A nanobody against the UPF0223 protein SSP1692

The starting design was a 116-residue nanobody seated against a largely helical face of the UPF0223 protein SSP1692, from the Terrabacteria group.

Target sequence: MEYQYPIDLDWSNDEMMQVVSFFNAVESYYESSVEGEKLLDRYKQFKKIVPGKAEEKQIFKEFENSSGYSSYHAVKAVQSSPDQKLFSAKSK

Starting nanobody: EVQLVESGGGLVQPGRSLTLSCAASGFKFGIANMGWYRQAPGKQRELVAAIFLTRINYADSVKGRFTISRDNAKNSIYLQMNSLRPEDTALYYCAAYRILTERLYWGQGTQVTVSS

Modelled complex:
């Protein structure tokens, strides 16, 4: 019995697509690879729509519950290596 | 490959209801941005409703009458259409946006006709 309903926040279609664009970059990081610049740019746009840390954490949790992918780790990986162009969770 | 199969369209009288279904395969369903679009004769295809995770967006013309929902166990989205009007007559398409390929994928569509 958990409160998991859609949040009563109507994103415009453009806003929803920008949020989705960030998470698809996270998906690329885990499934194949992603340009670090692309992921960070999309994270920046996501933060304009979801500026609060509490709401960000909730949405990251929702995405991780559905995908198994940590958006936090993807962002941190790219932020930690600013000179690296291409990132992948599968890199070794 | 991405496949989207709509069903549930038909001919109904004004004021009645229909439920559309879209079965999806070929991608990770739970994180897809999915939605319903419609196209009436001579008009551009327009967004009806979209869903991503727990967030939903509706076209103004259908707010309060239509409800989109998602069932991850069945890899399906639904559109509950209540209080149907003749202007809701259109071919309704299920759509999935995959940023990995940067493509919007479409089903073949299901016809909804609202007429006396």
């Amino acid at each position: 019995m958990e409160y998991q309903y859609p949040i009563d926040l109507d994103w415009s279609n453009d806003e929803m697509m920008q949020v989705v664009s960030f998470f698809n970059a996270v998906e690329s990081y885990y499934e194949s690879s992603v340009e670090g610049e692309k992921l960070l740019d999309r994270y920046k746009q996501f933060k304009k729509i979801v500026p609060g840390k509490a709401e960000e954490k909730q949405i990251f949790k929702e995405f991780e519950n559905s995908s198994g992918y940590s958006s936090y780790h993807a962002v941190k990986a790219v932020q930690s290596s600013p000179d690296q162009k291409l990132f992948s969770a599968k890199s070794k | 490959e991405v496949q989207l199969v709509e069903s549930g369209g038909g001919l109904v009288q004004p004021g009645r209801s229909l439920t559309l279904s879209c079965a999806a395969s070929g991608f990770k369903f739970g994180i897809a941005n999915m939605g319903w679009y419609r196209q009436a004769p001579g008009k551009q295809r327009e967004l009806v409703a979209a869903i991503f995770l727990t967030r939903i967006n509706y076209a103004d013309s259908v707010k309060g009458r239509f409800t989109i929902s998602r069932d991850n166990a069945k890899n399906s989205i639904y559109l509950q259409m209540n209080s149907l009007r003749p202007e809701d007559t259109a071919l309704y398409y299920c759509a999935a946006y995959r940023i990995l390929t940067e493509r919007l994928y479409w089903g073949q569509g299901t016809q909804v006709t609202v007429s006396s």

Residues are numbered sequentially along each chain, not by an antibody scheme. In the binder's CDR2 loop, F52 lay on target M16, V19, V20 and F23, while L53 and T54 met target E62. CDR1 paired K28 with target E31, and CDR3 rested Y97 on target M17 and V20. All structures and binding outcomes here were computed rather than measured.

The first round made N57I in CDR2, which in the model appeared to leave the binder far worse at binding. The asparagine had only grazed target W11, S12, N13 and M16, and the variant could not be placed reliably. Such light contacts did not explain so large a loss.

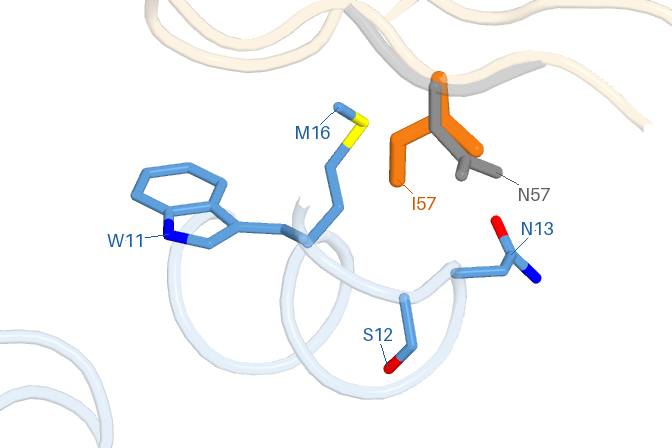
N57I laid onto the earlier design's pose, with the old side chain gray, the new one orange, and target W11, S12, N13 and M16 blue. In every panel, a dashed line is a polar contact in that particular model; the text goes by what most predictions agree on, which may be fewer bonds.

The second round modeled T54M/N57Q, which appeared to impair binding severely. Binder T54 had hydrogen-bonded to target E62, something a methionine side chain cannot do. That may have contributed, but with paired replacements and no dependable structure, neither could be singled out.

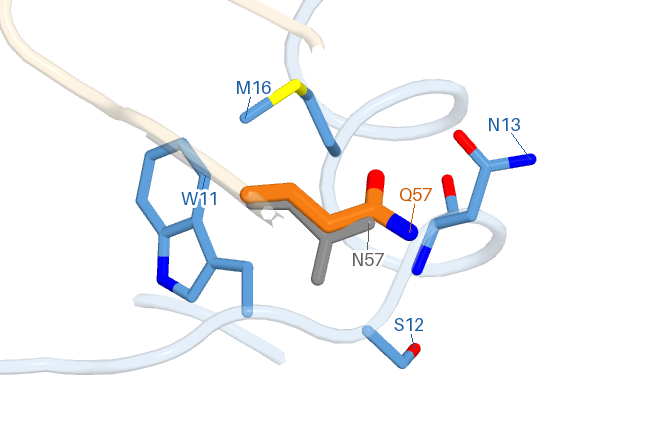
N57Q laid onto the earlier design's pose, beside target W11, S12, N13 and M16.

Once L53I was introduced in the third round, the nanobody became a far weaker predicted binder. The leucine had rested against target E62 and F63, and the variant found no convincing position. Isoleucine is equally large but branches nearer the backbone, suggesting that shape mattered here as well as hydrophobicity.

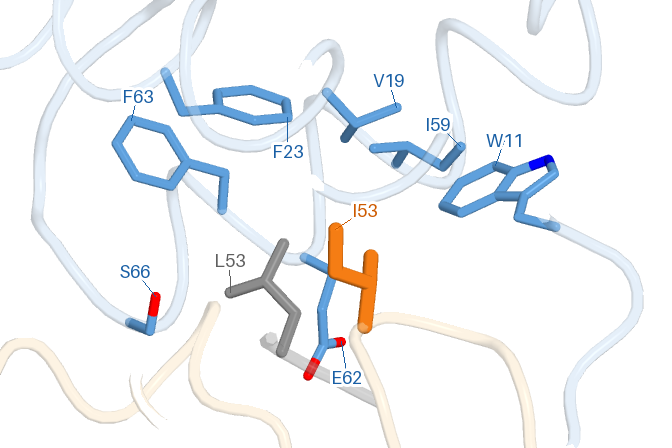
L53I among target residues including F23, I59, E62 and F63.

In the fourth round, R55H appeared to leave the modeled binder no better or worse. The arginine had lain against target W11 and I59 and formed a salt bridge with E55. The shorter histidine kept only W11, and binder F52 lost target V19. The salt bridge seemed dispensable, but the starting design remained the running best.

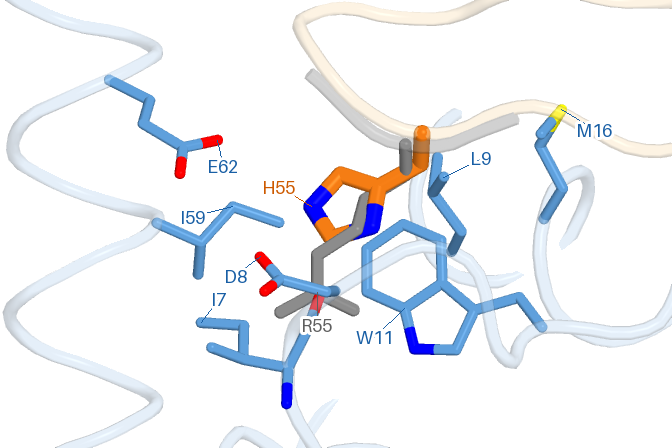
R55H with target residues including L9, W11, I59 and E62.

The fifth round modeled K28Q/F52L, which appeared to impair binding greatly. Binder K28 had made a salt bridge with target E31 and a hydrogen bond to Y69, while binder F52 had covered the hydrophobic patch from target M16 to F23. No reliable complex emerged, and losing the charge, the ring or both could have been responsible.

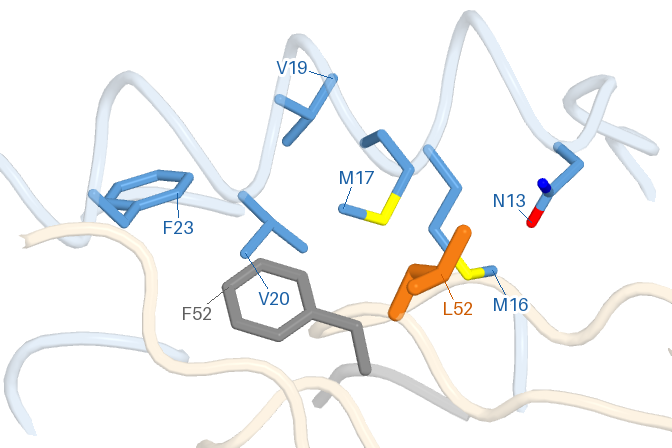
F52L laid onto the earlier design's pose, near target M16, V19, V20 and F23.

With T54S in the sixth round, the nanobody became a tighter predicted binder. Serine gave up threonine's packing against target E62, but kept the hydrogen bond and added one involving the backbone. Binder I99 gained contact with target V20 and F23 and a backbone hydrogen bond to N24, although binder E102 lost its salt bridge to target K38. Removing a methyl group may have let the loop settle more comfortably. This became the running best.

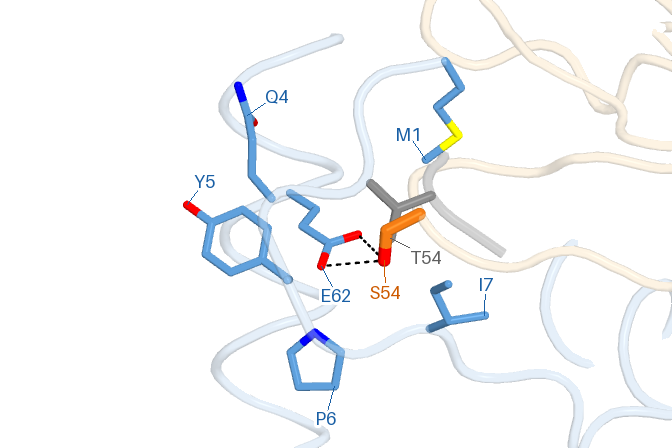
T54S with target residues including Y5, P6, I7 and E62.

In the seventh round, E102H in CDR3 appeared to leave the modeled binder far worse at binding. The glutamate had touched target N24 and paired with R42, whereas the variant had no trustworthy placement. Histidine lacks the negative charge that complements arginine, a plausible reason for the loss.

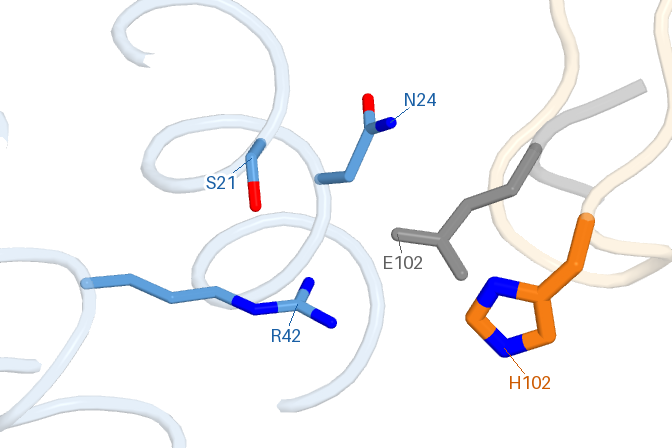
E102H beside target S21, N24 and R42.

The eighth round modeled N57T, which appeared to leave binding essentially unaffected. In the running best, the asparagine lay against target S12 and N13. Threonine touched N13 and M16 and hydrogen-bonded to the backbone of target W11. The exchange seemed roughly even and was not carried forward.

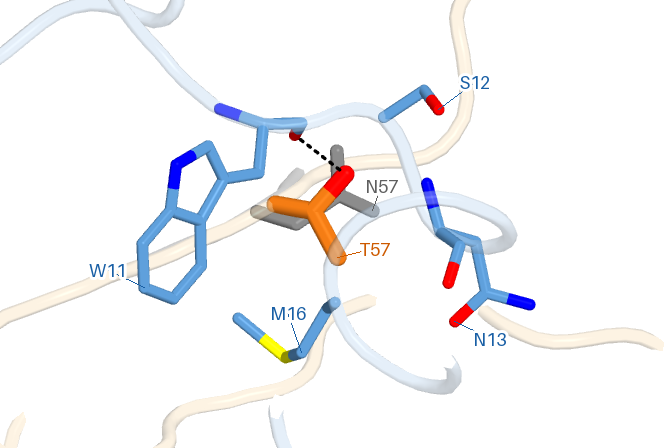
N57T beside target W11, S12, N13 and M16.

Once S54M was introduced in the ninth round, predicted binding became far weaker. Serine had hydrogen-bonded to target E62, and the methionine variant could not be positioned with confidence. A longer side chain without a hydroxyl probably suited this polar site poorly, which might also account for the second round.

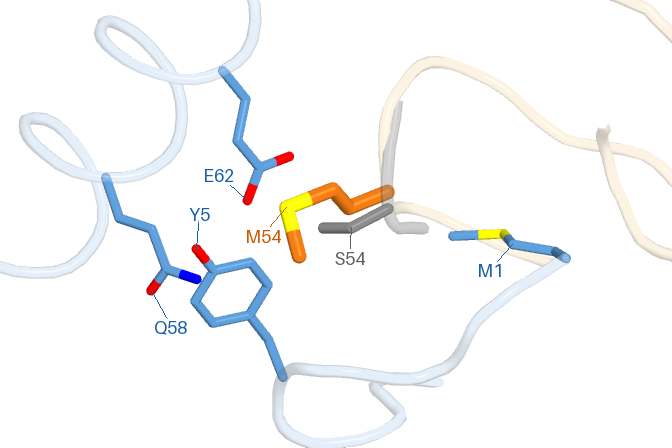
S54M laid onto the earlier design's pose, near target M1, Y5, Q58 and E62.

In the tenth round, L53F appeared to leave the binder far worse in the model. No credible arrangement replaced the leucine's fit against target E62 and F63. Phenylalanine is also hydrophobic, but larger and flatter; together with L53I, the result suggested a space closely matched to leucine.

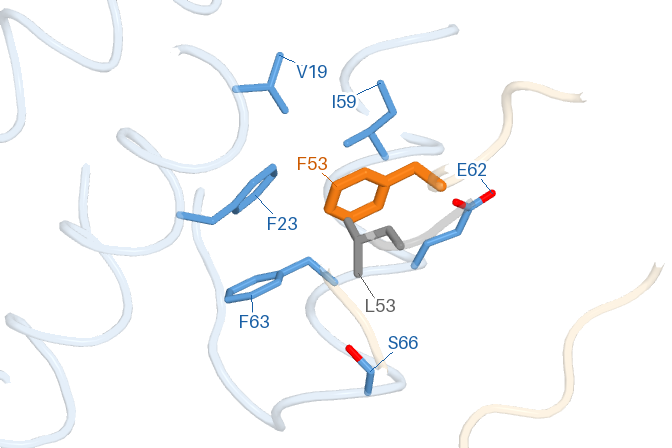
L53F among target residues including F23, I59, E62 and F63.

Modeled in the eleventh round, G30S/Y97H appeared to leave binding about the same. In CDR1, glycine had barely reached target S66, whereas serine hydrogen-bonded to its backbone. In CDR3, histidine kept the tyrosine's contact with target M17 but not V20. Binder I99 also lost target F23, and binder L100 its backbone hydrogen bond to target E27. Gains and losses may have canceled, and neither replacement was kept.

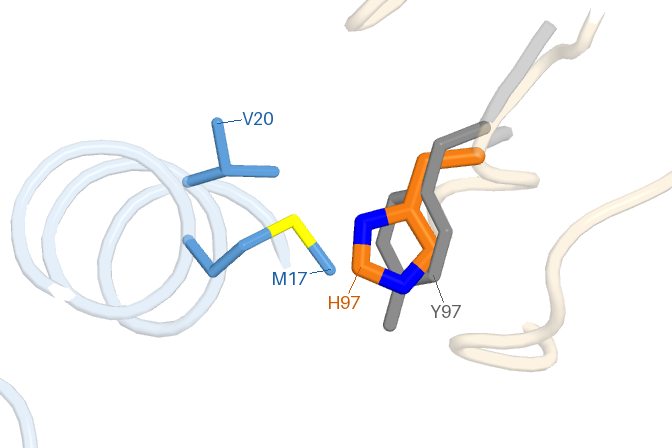
Y97H beside target M17 and V20.

With F52G in the twelfth round, the nanobody became a far weaker predicted binder. The ring had spanned target M16, V19, V20 and F23, and without it no well-defined complex was obtained. Glycine presumably left that nonpolar surface uncovered and may also have loosened the loop.

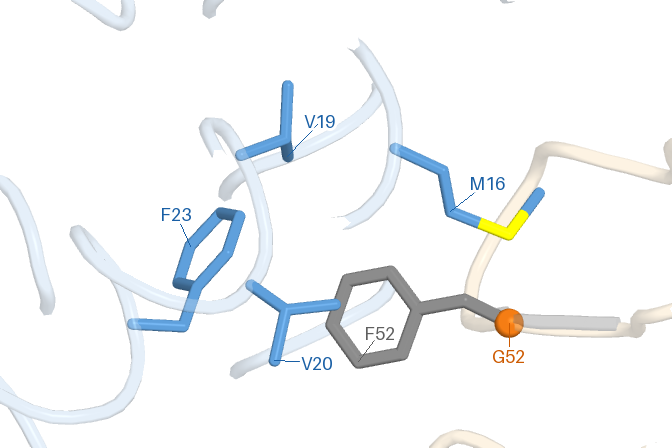
F52G laid onto the earlier design's pose, facing target M16, V19, V20 and F23.

In the thirteenth round, S54W appeared to leave the modeled binder much worse at binding. The hydroxyl that had engaged target E62 gave way to a bulky indole, and the binder's placement became uncertain. Crowding and lost hydrogen bonding were both plausible causes.

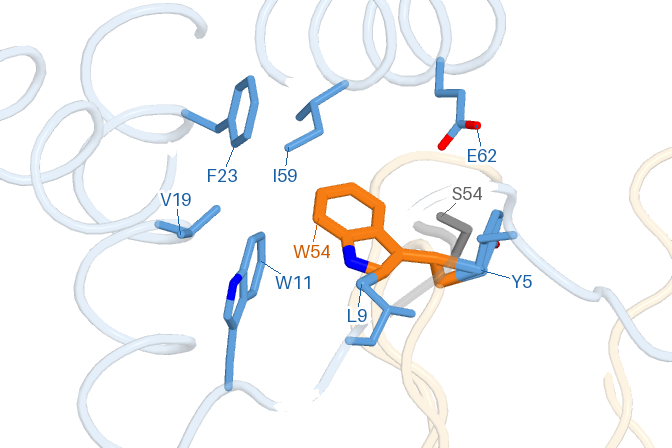
S54W among target residues including Y5, W11, I59 and E62.

The fourteenth round modeled N57D, which appeared to impair binding severely. Asparagine had rested on target S12 and N13, but the similarly shaped aspartate yielded no reliable structure. Its charge may have been unwelcome near an acidic stretch of the target that includes D10.

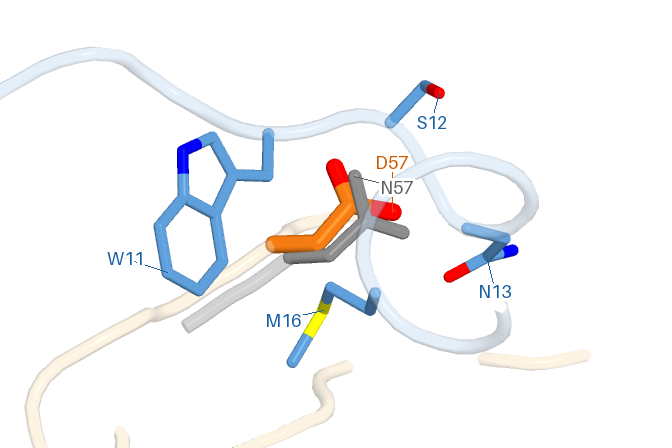
N57D beside target W11, S12, N13 and M16.

Once N33V was introduced into CDR1 in the fifteenth round, the nanobody became a far tighter predicted binder. Both side chains touched target V20, but valine offered a nonpolar surface, probably avoiding the cost of burying an amide. Binder I99 gained target F63 while giving up packing against N24 and E27, and binder L100 lost its backbone hydrogen bond to target E27. N33V joined T54S in the running best.

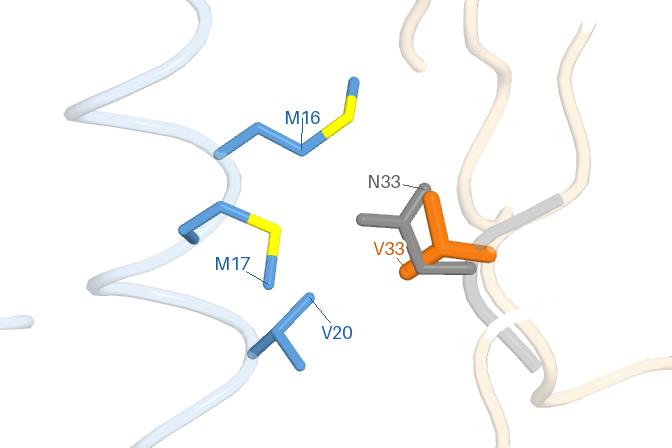
N33V facing target M16, M17 and V20.

In the sixteenth round, F52V appeared to leave the binder far worse in the model. Phenylalanine had covered target M16, V20 and F23, and the variant could not be seated convincingly. Valine retained hydrophobic character but probably lacked the reach to span the patch.

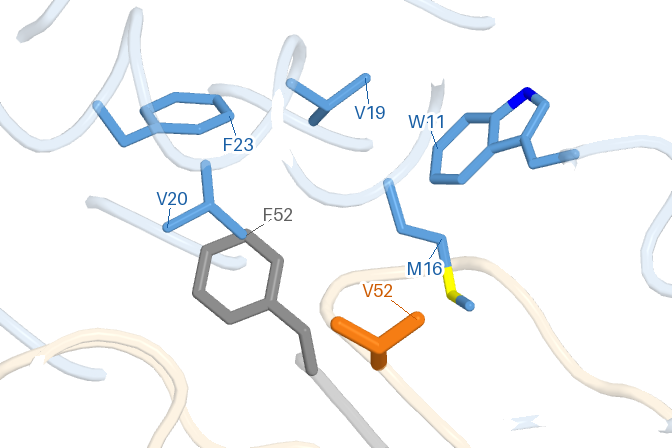
F52V facing target W11, M16, V19, V20 and F23.

The seventeenth round modeled I56A/N57I, which appeared to enhance binding. Binder I56 had only skimmed target L9, D10, W11 and M16, whereas alanine settled on P6. Binder I57 lay against target W11, N13 and M16, where asparagine had met S12 and N13. Binder F52 regained target V19, binder S54 formed a backbone-to-backbone hydrogen bond with target I7, and framework D71 reached target Y3.

Since N57I alone had fared badly in the starting design, its effect seemed to depend on its surroundings. The smaller neighbor may have allowed CDR2 to shift, although T54S or N33V could also have mattered. Both replacements entered the running best.

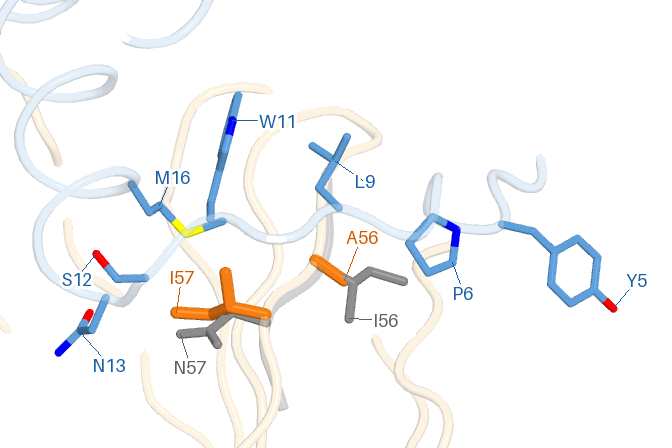
I56A/N57I with target residues including P6, W11, N13 and M16.

With S54Y/L100Y in the eighteenth round, the nanobody became a weaker predicted binder. Binder Y54 leaned on target E62 without serine's hydrogen bonds to E62 and I7. In CDR3, Y100 kept leucine's contacts with target E27, S28 and E31, trading a backbone hydrogen bond to N24 for a hydrogen bond to S32. Binder K28 lost its salt bridge to target E31, and binder D71 and Y97 lost target Y3 and M17, respectively. Earlier rounds cast suspicion on S54Y, but its effect was not isolated.

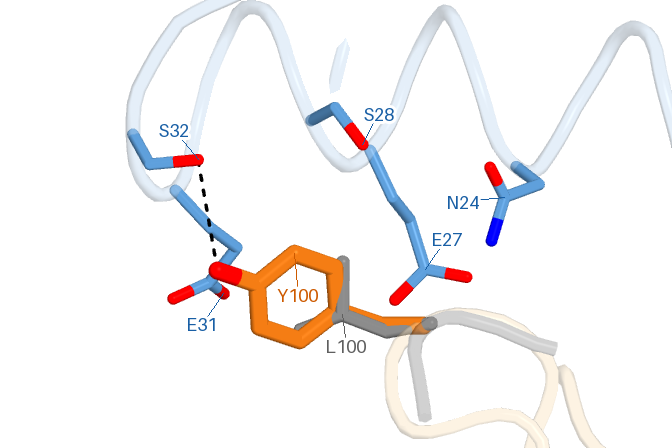
L100Y beside target N24, E27, S28, E31 and S32.

In the nineteenth round, V33M appeared to leave the modeled binder worse at binding. Methionine contacted target M16 and M17 instead of V20. Binder S54, A56 and D71 lost their respective contacts with target I7, P6 and Y3, suggesting that the longer side chain disturbed the fit along the target's N-terminal segment. Valine was retained.

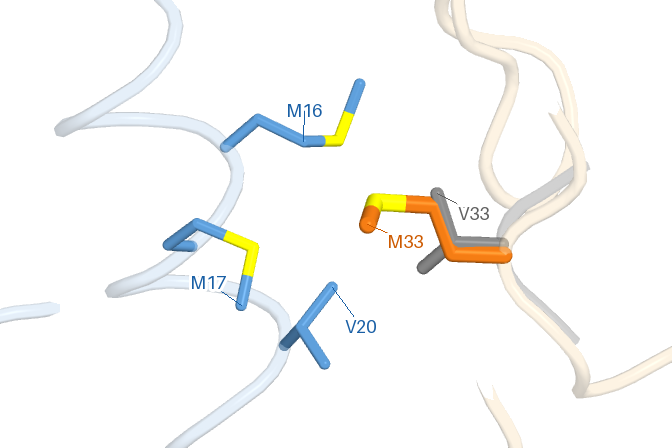
V33M facing target M16, M17 and V20.

The best design of the series carried N33V/T54S/I56A/N57I. It ranked far above the start in predicted binding, and its interface was modeled with confidence.

Final nanobody: EVQLVESGGGLVQPGRSLTLSCAASGFKFGIAVMGWYRQAPGKQRELVAAIFLSRAIYADSVKGRFTISRDNAKNSIYLQMNSLRPEDTALYYCAAYRILTERLYWGQGTQVTVSS

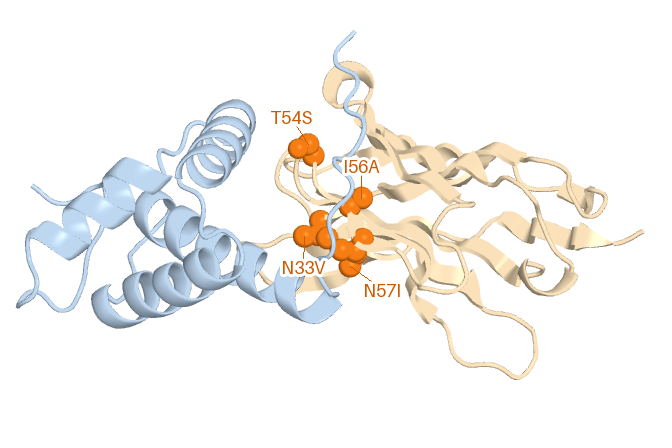
The whole final complex, with the target pale blue, the binder pale orange and the side chains that differ from the start as orange spheres.

The predictions favored a binder that covered the target's hydrophobic helical surface with closely fitted side chains: phenylalanine at binder position 52 across target M16, V19, V20 and F23, leucine at 53 against target E62 and F63, and a compact valine at 33 on target V20. At binder position 54 they favored a small serine, hydrogen-bonded to target E62 and, through the backbone, to I7. Alanine at 56 and isoleucine at 57 were favored as a pair, against target P6, W11 and M16. Binder K28, Y97, I99 and L100 extended the interface, though none was tested alone, and R55 tolerated histidine.

The changes to avoid in the binder, according to these predictions, were shrinking position 52, reshaping 53, adding bulk at 54, lengthening the valine at 33 and placing aspartate at 57. Glutamate was also preferred to histidine at 102, although it was not among the main contacts of the final complex.